Student: A tryptophan lies among leucines, prolines and alanines at this site on TsaE, a tRNA threonylcarbamoyladenosine biosynthesis protein from a Thermoleophilia bacterium.

The target is: MDAAHGSMTLRTLDETAMLGRALAEVLARGDLVLLRGEVGAGKTTLVRAVARGLGIADPIVSPTYLLAQRYQGRHPLLHIDAYRLSGADDEELGLLLDDAPDAVTMVEWPDALSAGLPPAQMAITIEILDSRERLLRFTSRPSRLTDLERHLGDLRDRYVHAAAERGGDT

The starting minibinder, 68 residues long, is: SEWRDYFGSKQELLYAAKIFADFIFEFEFRFGESSAAKKFKEWLLTVYADIFGFESAEELYDFLEVLQ

Predicted complex (target, then binder):
């Protein structure tokens, strides 16, 4: 199991923005990021934070009626709402996915799909702790999570690295 | 693509491939006949073919069917 794990809590939009900037520094073109969590957990808010870190000036619109959108930034961002894949017939998605190797792809994944994916680059699960506080759990390639830790700035004190086979945590 | 960039052993690769097979077949069951879902699935297979060290999405899919 070569995936690395980490977790942190967030309480404010400013903290989410700090995380978004850190993610924008470590994510690369061709990366797939899966966002899990129930409706209202903050998946789209995190996408917005990453987009701001990528220098995207456009508003990130909730994908209520759109399956996918592509935005231009330091890396292009492809935002997909997988909740809309059922019953959809959208040729535009195929064209956007052909360009995914040149983009950071962030997918809001349905909580109901229980099977995990092996991390392609990163998976983030967002759990609601209370009206303000969220617990984020990261599963990622080790190098990306190590790089994330280095960019967390003031958030670093809230970050817990789980070295599953190295530390005394197992 | 080099699977050793992602996995420390072939046992780890096979374990991950079994998880991915479960995901792909659950995805097919739940999202079925949608054109968008088929395109998304094919894209995931392409991404993971590279990670697992297969030449194509089709080659990976054939392997996943054997794991079932």
């Amino acid at each position: 199991m070569d995936a690395a794990h980490g977790s942190m809590t967030l309480r404010t939009l400013d903290e989410t923005a700090m995380l978004g900037r850190a993610l924008a520094e470590v994510l690369a073109r061709g990366d797939l990021v899966l966002l899990r969590g129930e409706v209202g957990a903050g998946k789209t808010t995190l996408v917005r934070a990453v987009a701001r870190g990528l220098g995207i000036a456009d508003p990130i619109v909730s994908p209520t009626y759109l399956l996918a959108q592509r935005y231009q930034g330091r890396h292009p961002l492809l935002h997909i709402d997988a909740y809309r894949l059922s019953g959809a017939d959208d040729e535009e998605l195929g064209l956007l996915l052909d360009d995914a190797p040149d983009a950071v792809t962030m997918v809001e994944w349905p909580d109901a799909l229980s099977a995990g994916l092996p991390p392609a680059q990163m998976a983030i699960t967002i759990e609601i702790l209370d009206s303000r506080e969220r617990l984020l759990r990261f599963t990622s390639r080790p190098s990306r999570l190590t790089d994330l830790e280095r960019h967390l700035g003031d958030l670093r004190d809230r970050y817990v690295h789980a070295a599953a086979e190295r530390g005394g945590d197992t | 693509s080099e699977w050793r960039d992602y996995f420390g052993s072939k046992q780890e690769l096979l374990y991950a491939a079994k998880i991915f097979a479960d995901f792909i077949f659950e995805f097919e069951f739940r999202f079925g006949e949608s054109s968008a879902a088929k395109k998304f699935k094919e894209w995931l297979l392409t991404v993971y073919a590279d990670i697992f060290g297969f030449e194509s999405a089709e080659e990976l899919y054939d392997f996943l069917e054997v794991l079932q």

How do they meet?

Tutor: All structures and effects here come from computation, with nothing measured. The binder lays two helices over that tryptophan, the target's Trp109, and its neighbors. Substituted residues always belong to the binder, and their contact partners to the target.

Student: Binder Ala16 touches target Pro118, and Phe23 rests on Trp109, Ala115 and Leu117. Does Ala16→Trp + Phe23→Met compromise binding relative to the start?

Tutor: No, it's a predicted improvement, and becomes the running best. Trp16 reaches Pro119, while Met23 lies against Trp109, Ala115 and Pro118. A broad ring suits proline and a flexible chain may settle more easily, but neither substitution can take sole credit.

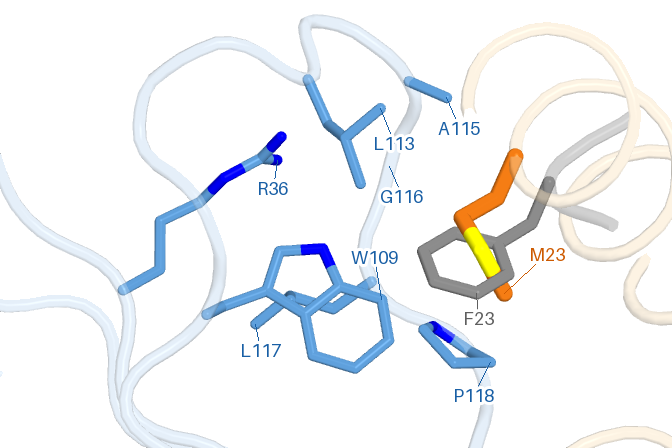
Phe23→Met near target Trp109, Ala115 and Pro118, with the old side chain gray, the new one orange and target residues blue. Dashes in these pictures mark polar contacts in a single prediction; the discussion ignores those that don't recur across predictions.

Student: Met23 has those contacts, and binder Glu26 hydrogen-bonds to Ser114 and the backbone of Ala115. What is the expected outcome of Met23→Trp + Glu26→Ser?

Tutor: Probably diminished binding. Trp23 touches Trp109, Leu113 and Leu117, but Ser26 has no lasting contact. Serine seems too short for those hydrogen bonds, though the bulkier Trp23 could also contribute.

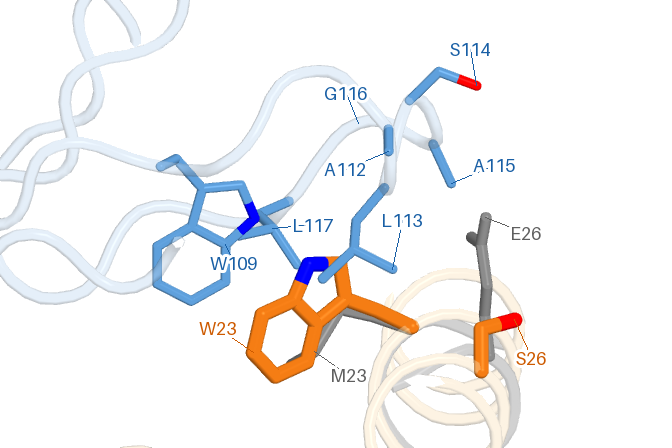
Met23→Trp + Glu26→Ser beside target Trp109, Leu113, Ser114 and Ala115.

Student: Arg30 hydrogen-bonds to the target's Ala112 backbone, and Ser35 touches Asp90. How would you describe the impact of Arg30→Phe + Ser35→Asn?

Tutor: Strongly negative, most likely. No reliable binding arrangement emerges. Phenylalanine cannot make arginine's hydrogen bond, and asparagine may fit poorly beside Asp90, but the effects can't be separated.

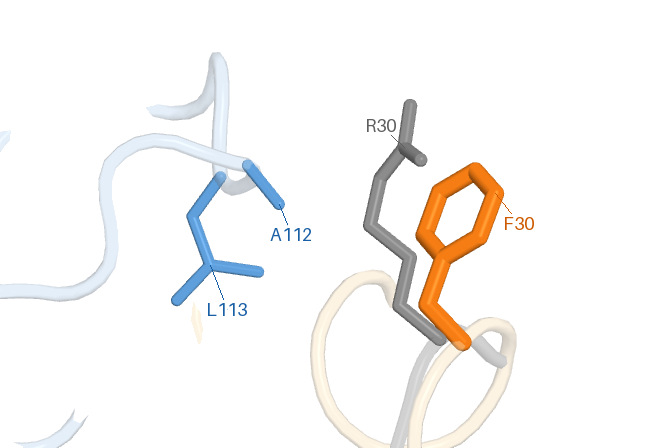
Arg30→Phe laid onto the earlier pose, near target Ala112 and Leu113.

Student: Ala37 only grazes the target's Leu85. What's the verdict on Ala37→Leu?

Tutor: Unfavorable: much weaker predicted binding, with no dependable placement on the target. A light contact needn't mean spare room, and leucine probably crowds this spot.

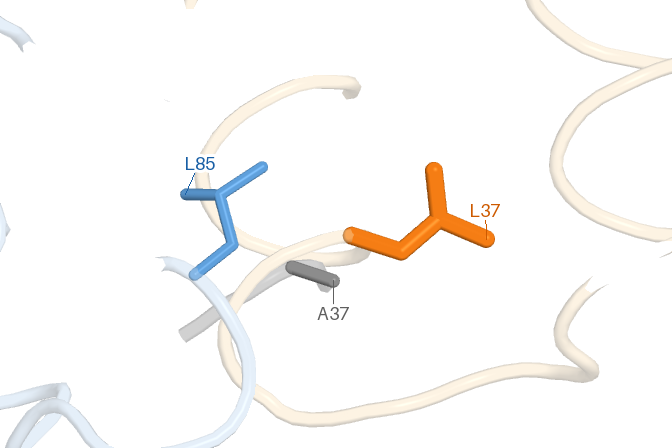
Ala37→Leu laid onto the earlier pose, beside target Leu85.

Student: Trp43 covers the target's Leu32, Ile80, Leu97, Ala100 and Thr105. Any benefit from Trp43→Glu?

Tutor: None. It's a severe predicted liability, leaving the complex uncertain. The likely cost is trading a large ring for a charge on a mostly nonpolar patch.

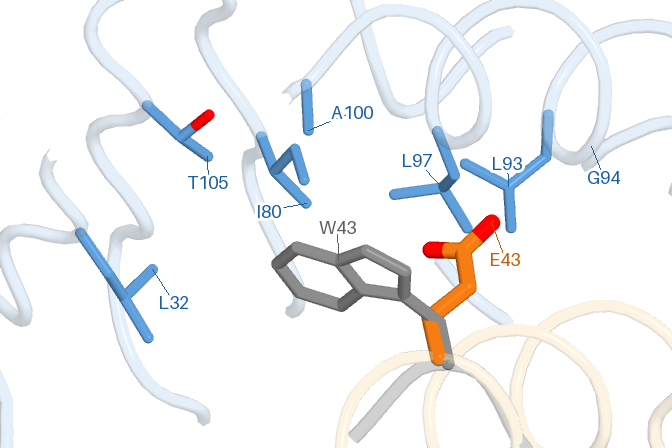
Trp43→Glu laid onto the earlier pose, among target Leu32, Ile80, Leu97 and Ala100.

Student: Tyr15 now has no stable target contact, while Ala36 sits against Leu85 and Ala88. Does Tyr15→Phe + Ala36→Leu compromise binding relative to the running best?

Tutor: Yes, heavily, by prediction, and no convincing pose remains. Crowding at position 36 is the easier explanation, though the lost Tyr15 hydroxyl can't be excluded.

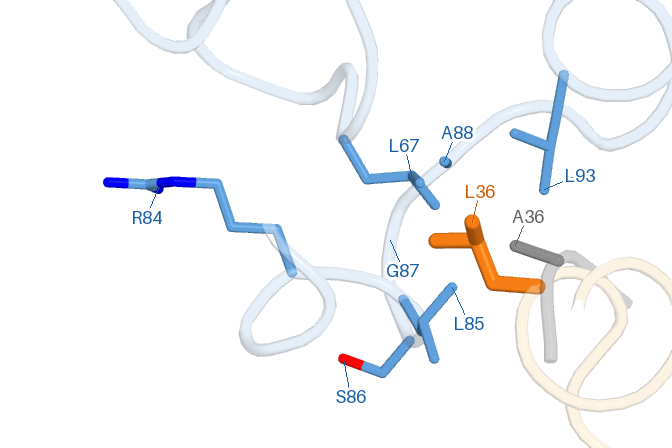
Ala36→Leu laid onto the earlier pose, near target Leu85 and Ala88.

Student: Back to Arg30, which leans on Ala112 and bonds to its backbone. What is the expected outcome of Arg30→Tyr?

Tutor: Probably improved binding, so it joins the running best. Tyr30 lies against both Ala112 and Leu113, and that nonpolar contact apparently outweighs the lost hydrogen bond. A ring is therefore acceptable here, which turns suspicion toward Asn35 in the earlier pair, although phenylalanine lacks tyrosine's hydroxyl.

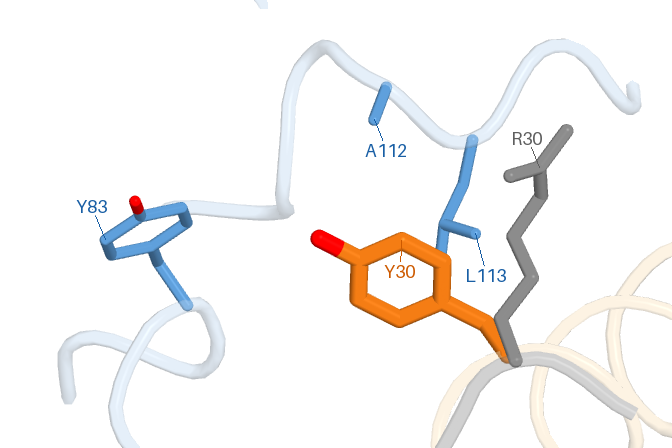
Arg30→Tyr near target Tyr83, Ala112 and Leu113.

Student: In this running best, Ser35 hydrogen-bonds to the target's Asp90. How would you describe the impact of Ser35→Val?

Tutor: Very negative, most likely. Val35 makes no lasting contact and the binder shifts, with its Ile19 leaving Pro118. Valine has no hydroxyl to offer the carboxylate. Taken with the asparagine mutant, this suggests a need for something both small and polar.

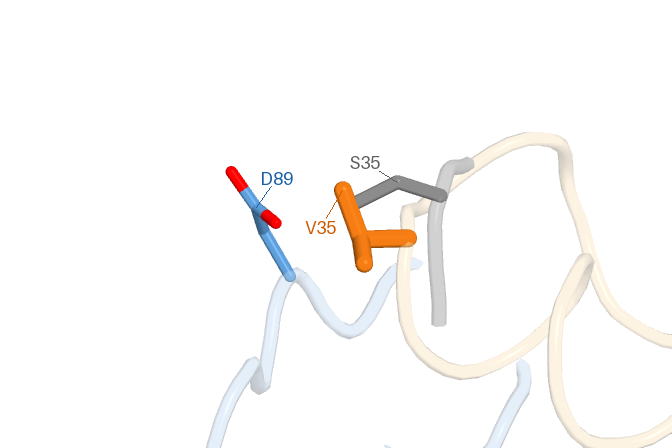
Ser35→Val near target Asp89, with the old binder laid onto the new pose.

Student: Tyr48 touches the target's Pro118, Pro119 and Ala120, and hydrogen-bonds to the Pro118 backbone. What's the verdict on Tyr48→Phe?

Tutor: Unfavorable: far weaker predicted binding, without a trustworthy pose. Only the hydroxyl is removed, so its hydrogen bond probably anchors the ring.

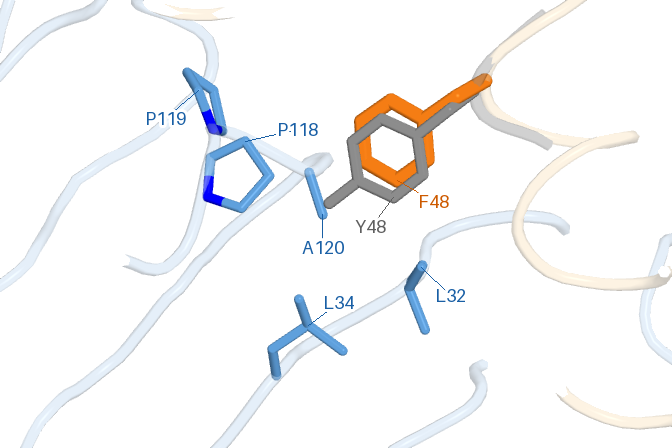
Tyr48→Phe laid onto the earlier pose, near target Pro118, Pro119 and Ala120.

Student: Phe40 nestles among the target's Ile80, Leu85, Leu97 and Val107. Any benefit from Phe40→His?

Tutor: None. It's a major liability in the prediction, which finds no clear way to seat the binder. Histidine is aromatic too, but its polar nitrogens would probably lack partners in this oily hollow.

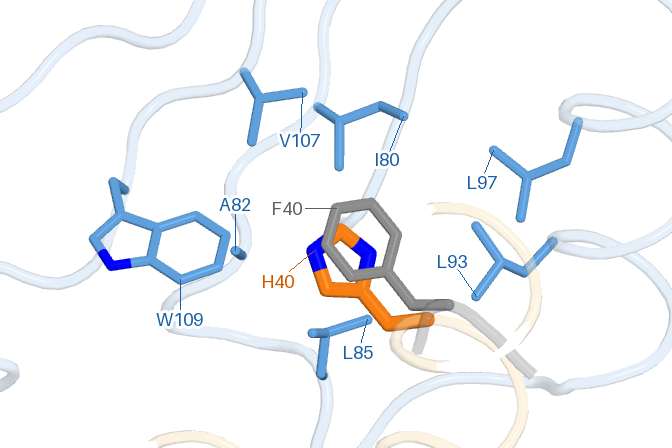
Phe40→His laid onto the earlier pose, among target Ile80, Leu85, Leu97 and Val107.

Student: Ala17 makes no regular contact with the target. Does Ala17→Leu compromise binding relative to the running best?

Tutor: No, it's a predicted improvement, and is carried forward. Leu17 stays off the target too, so its contacts don't explain the gain. Elsewhere, binder Phe7 picks up Pro119 and Val47 picks up Leu32, while Phe40 loses Leu97 and Tyr48 loses Ala120. Leucine may adjust the binder's own packing.

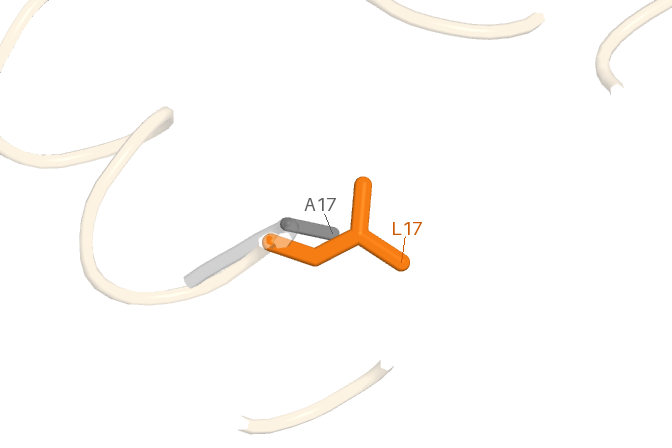
Ala17→Leu, with no target residue close enough to be drawn.

Student: Glu26 touches the target's Leu113 and hydrogen-bonds to Ser114 and the backbone of Ala115. What is the expected outcome of Glu26→Arg?

Tutor: Probably greatly diminished binding. Arg26 keeps no steady hold. Backbone NH groups need an acceptor, which glutamate is and arginine isn't. With the serine mutant, this suggests that both reach and chemistry matter.

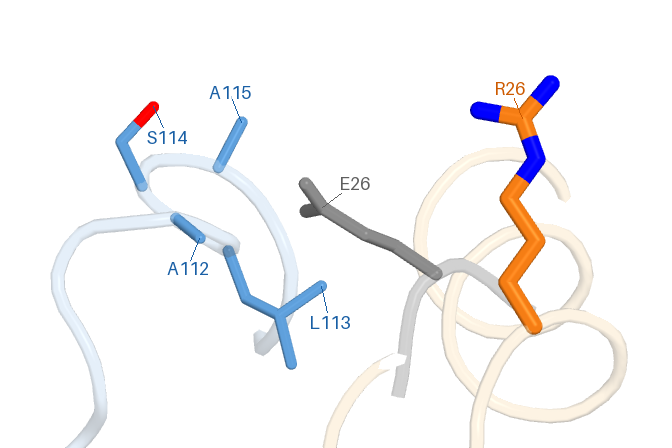
Glu26→Arg beside target Leu113, Ser114 and Ala115.

Student: Binder Asp5 forms a salt bridge with the target's Arg141. How would you describe the impact of Asp5→Asn?

Tutor: Negligible, most likely, so the running best keeps aspartate. Asn5 still touches Arg141 without the salt bridge. That charge pair seems to add little, perhaps because water competes for it.

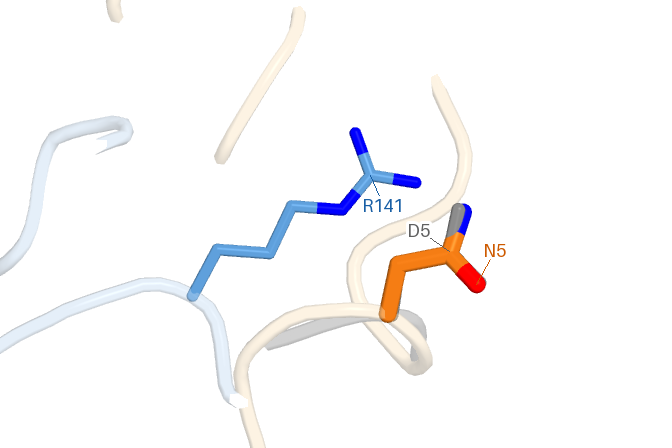
Asp5→Asn beside target Arg141.

Student: Glu12 hydrogen-bonds to the target's Ala3 backbone, but sits near the similarly charged Asp2. What's the verdict on Glu12→Lys?

Tutor: Unfavorable: much weaker predicted binding. Lys12 finds no stable partner, the binder shifts, and its Asp5 loses Arg141. Reversing the charge looks sensible beside Asp2, but lysine cannot accept a backbone hydrogen bond, which may matter more.

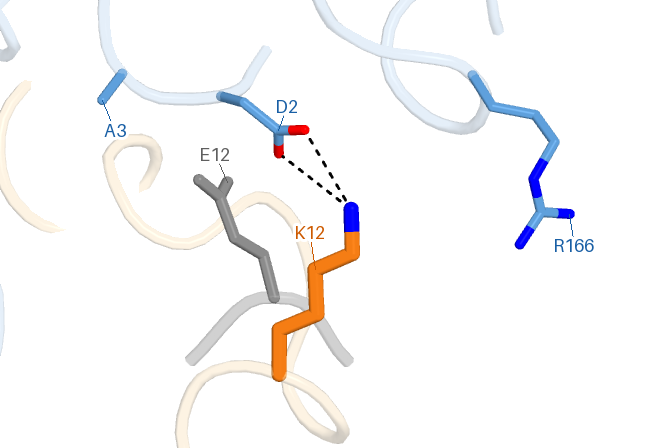
Glu12→Lys near target Asp2, Ala3 and Arg166.

Student: Phe7, in the binder's opening loop, rests on the target's Ala3 and Pro119. Any benefit from Phe7→Leu?

Tutor: None. It's a large predicted liability, and the binder's position becomes uncertain. Leucine is also nonpolar, so the size and flat face of the ring probably count here.

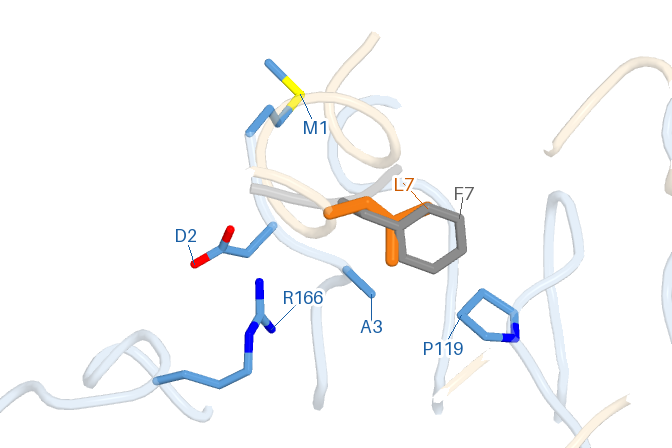
Phe7→Leu laid onto the earlier pose, near target Ala3 and Pro119.

Student: Take Glu12 again, next to Asp2 and bonded to Ala3. Does Glu12→Leu compromise binding relative to the running best?

Tutor: Yes, sharply, in the prediction, with no credible pose. Leucine removes the repulsion, but like lysine it gives up the acceptor. Both results suggest that the hydrogen bond is worth the awkward neighbor.

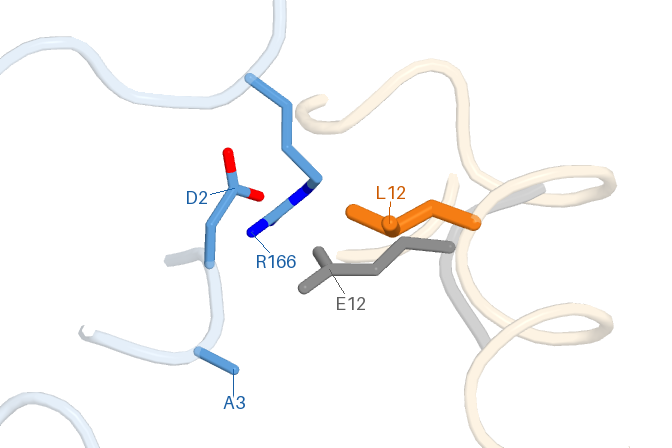
Glu12→Leu laid onto the earlier pose, near target Asp2, Ala3 and Arg166.

Student: Tyr6 lies on the target's Arg141, hydrogen-bonds to Gln121 and pairs its backbone with Ala3. What is the expected outcome of Tyr6→Asp?

Tutor: Probably diminished binding. Asp6 gains a salt bridge to Arg141, but binder Asp5 loses its own, and tyrosine's hydrogen bonds disappear. Binder Tyr48 also loses its bond to Pro118. Moving a charge pair seems poor compensation for all that.

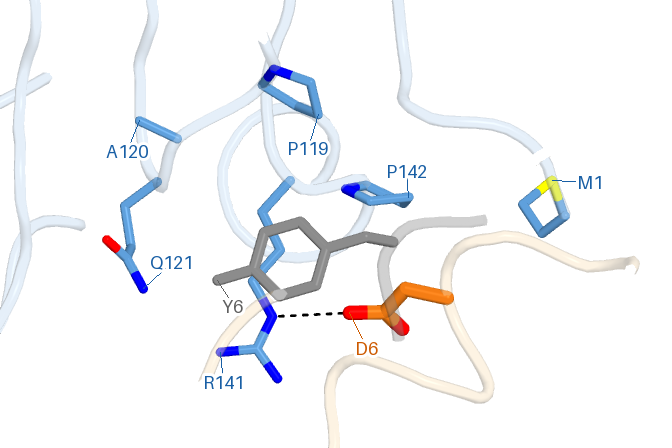
Tyr6→Asp near target Gln121 and Arg141.

Student: Asp5 is still paired with Arg141 in the running best. How would you describe the impact of Asp5→Glu?

Tutor: Negligible, most likely, and it isn't adopted. Glu5 preserves the salt bridge. Since asparagine fares similarly, this position appears tolerant of modest changes in length or charge.

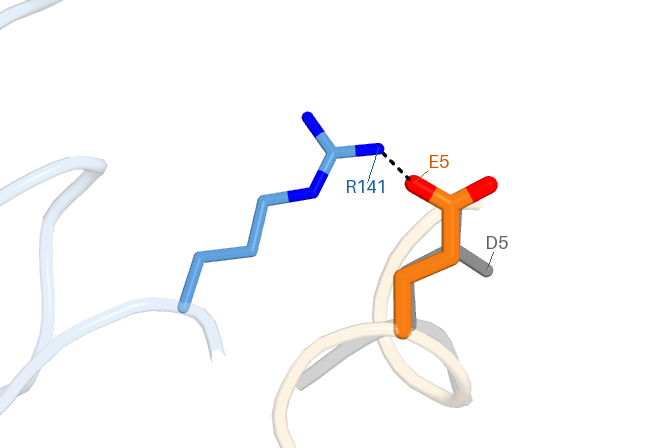
Asp5→Glu beside target Arg141.

Student: Arg4 just brushes the target's Met1, while Trp16 spans His5, Pro118, Pro119 and Thr139. What's the verdict on Arg4→Val + Trp16→Ser?

Tutor: Unfavorable: far weaker predicted binding. Val4 has no consistent contact, Ser16 retains only Pro119, and binder Asp5 and Tyr6 lose their bonds to Arg141 and Gln121. Losing the broad ring is the likelier cause, though the pairing prevents certainty.

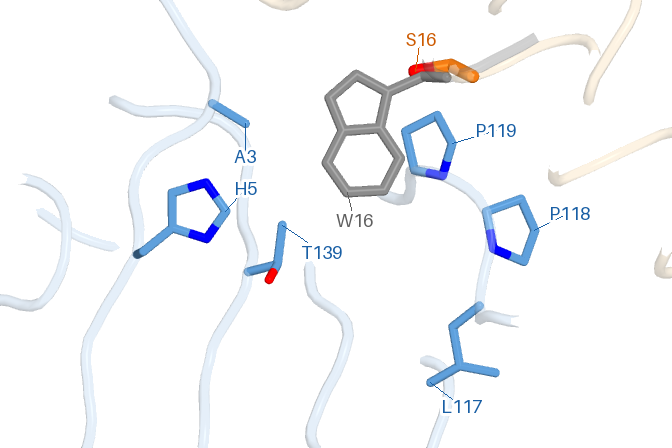
Trp16→Ser near target His5, Pro118, Pro119 and Thr139.

Student: Which design comes out best overall?

Tutor: The one carrying Ala16→Trp + Ala17→Leu + Phe23→Met + Arg30→Tyr. It is predicted to bind far better than the start, with a confidently modelled interface.

Its sequence is: SEWRDYFGSKQELLYWLKIFADMIFEFEFYFGESSAAKKFKEWLLTVYADIFGFESAEELYDFLEVLQ

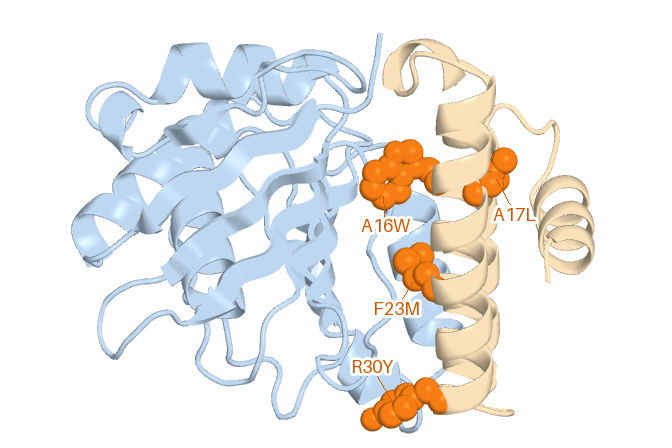
The whole final complex, with the target pale blue, the binder pale orange and side chains that differ from the start as orange spheres.

Student: So what does this target want from a binder?

Tutor: The predictions favor broad nonpolar coverage, with binder Phe40 by Ile80, Leu85 and Val107, Trp43 over Leu32 and Leu97, Phe7 on Pro119, and Tyr30 against Ala112 and Leu113. They also favor Trp16 over the prolines together with Met23 on Trp109, and Leu17 away from the target.

Around that core they favor well-placed hydrogen bonds: binder Tyr48 to the Pro118 backbone, Glu26 to Ser114 and Ala115, Glu12 to Ala3, Ser35 to Asp90, and Tyr6 to Gln121. Binder position 5 is forgiving.

They argue against bulk at binder position 37 and probably 36, polar replacements at 40 or 43, and giving up a backbone hydrogen bond at 12 or 26 for a positive charge.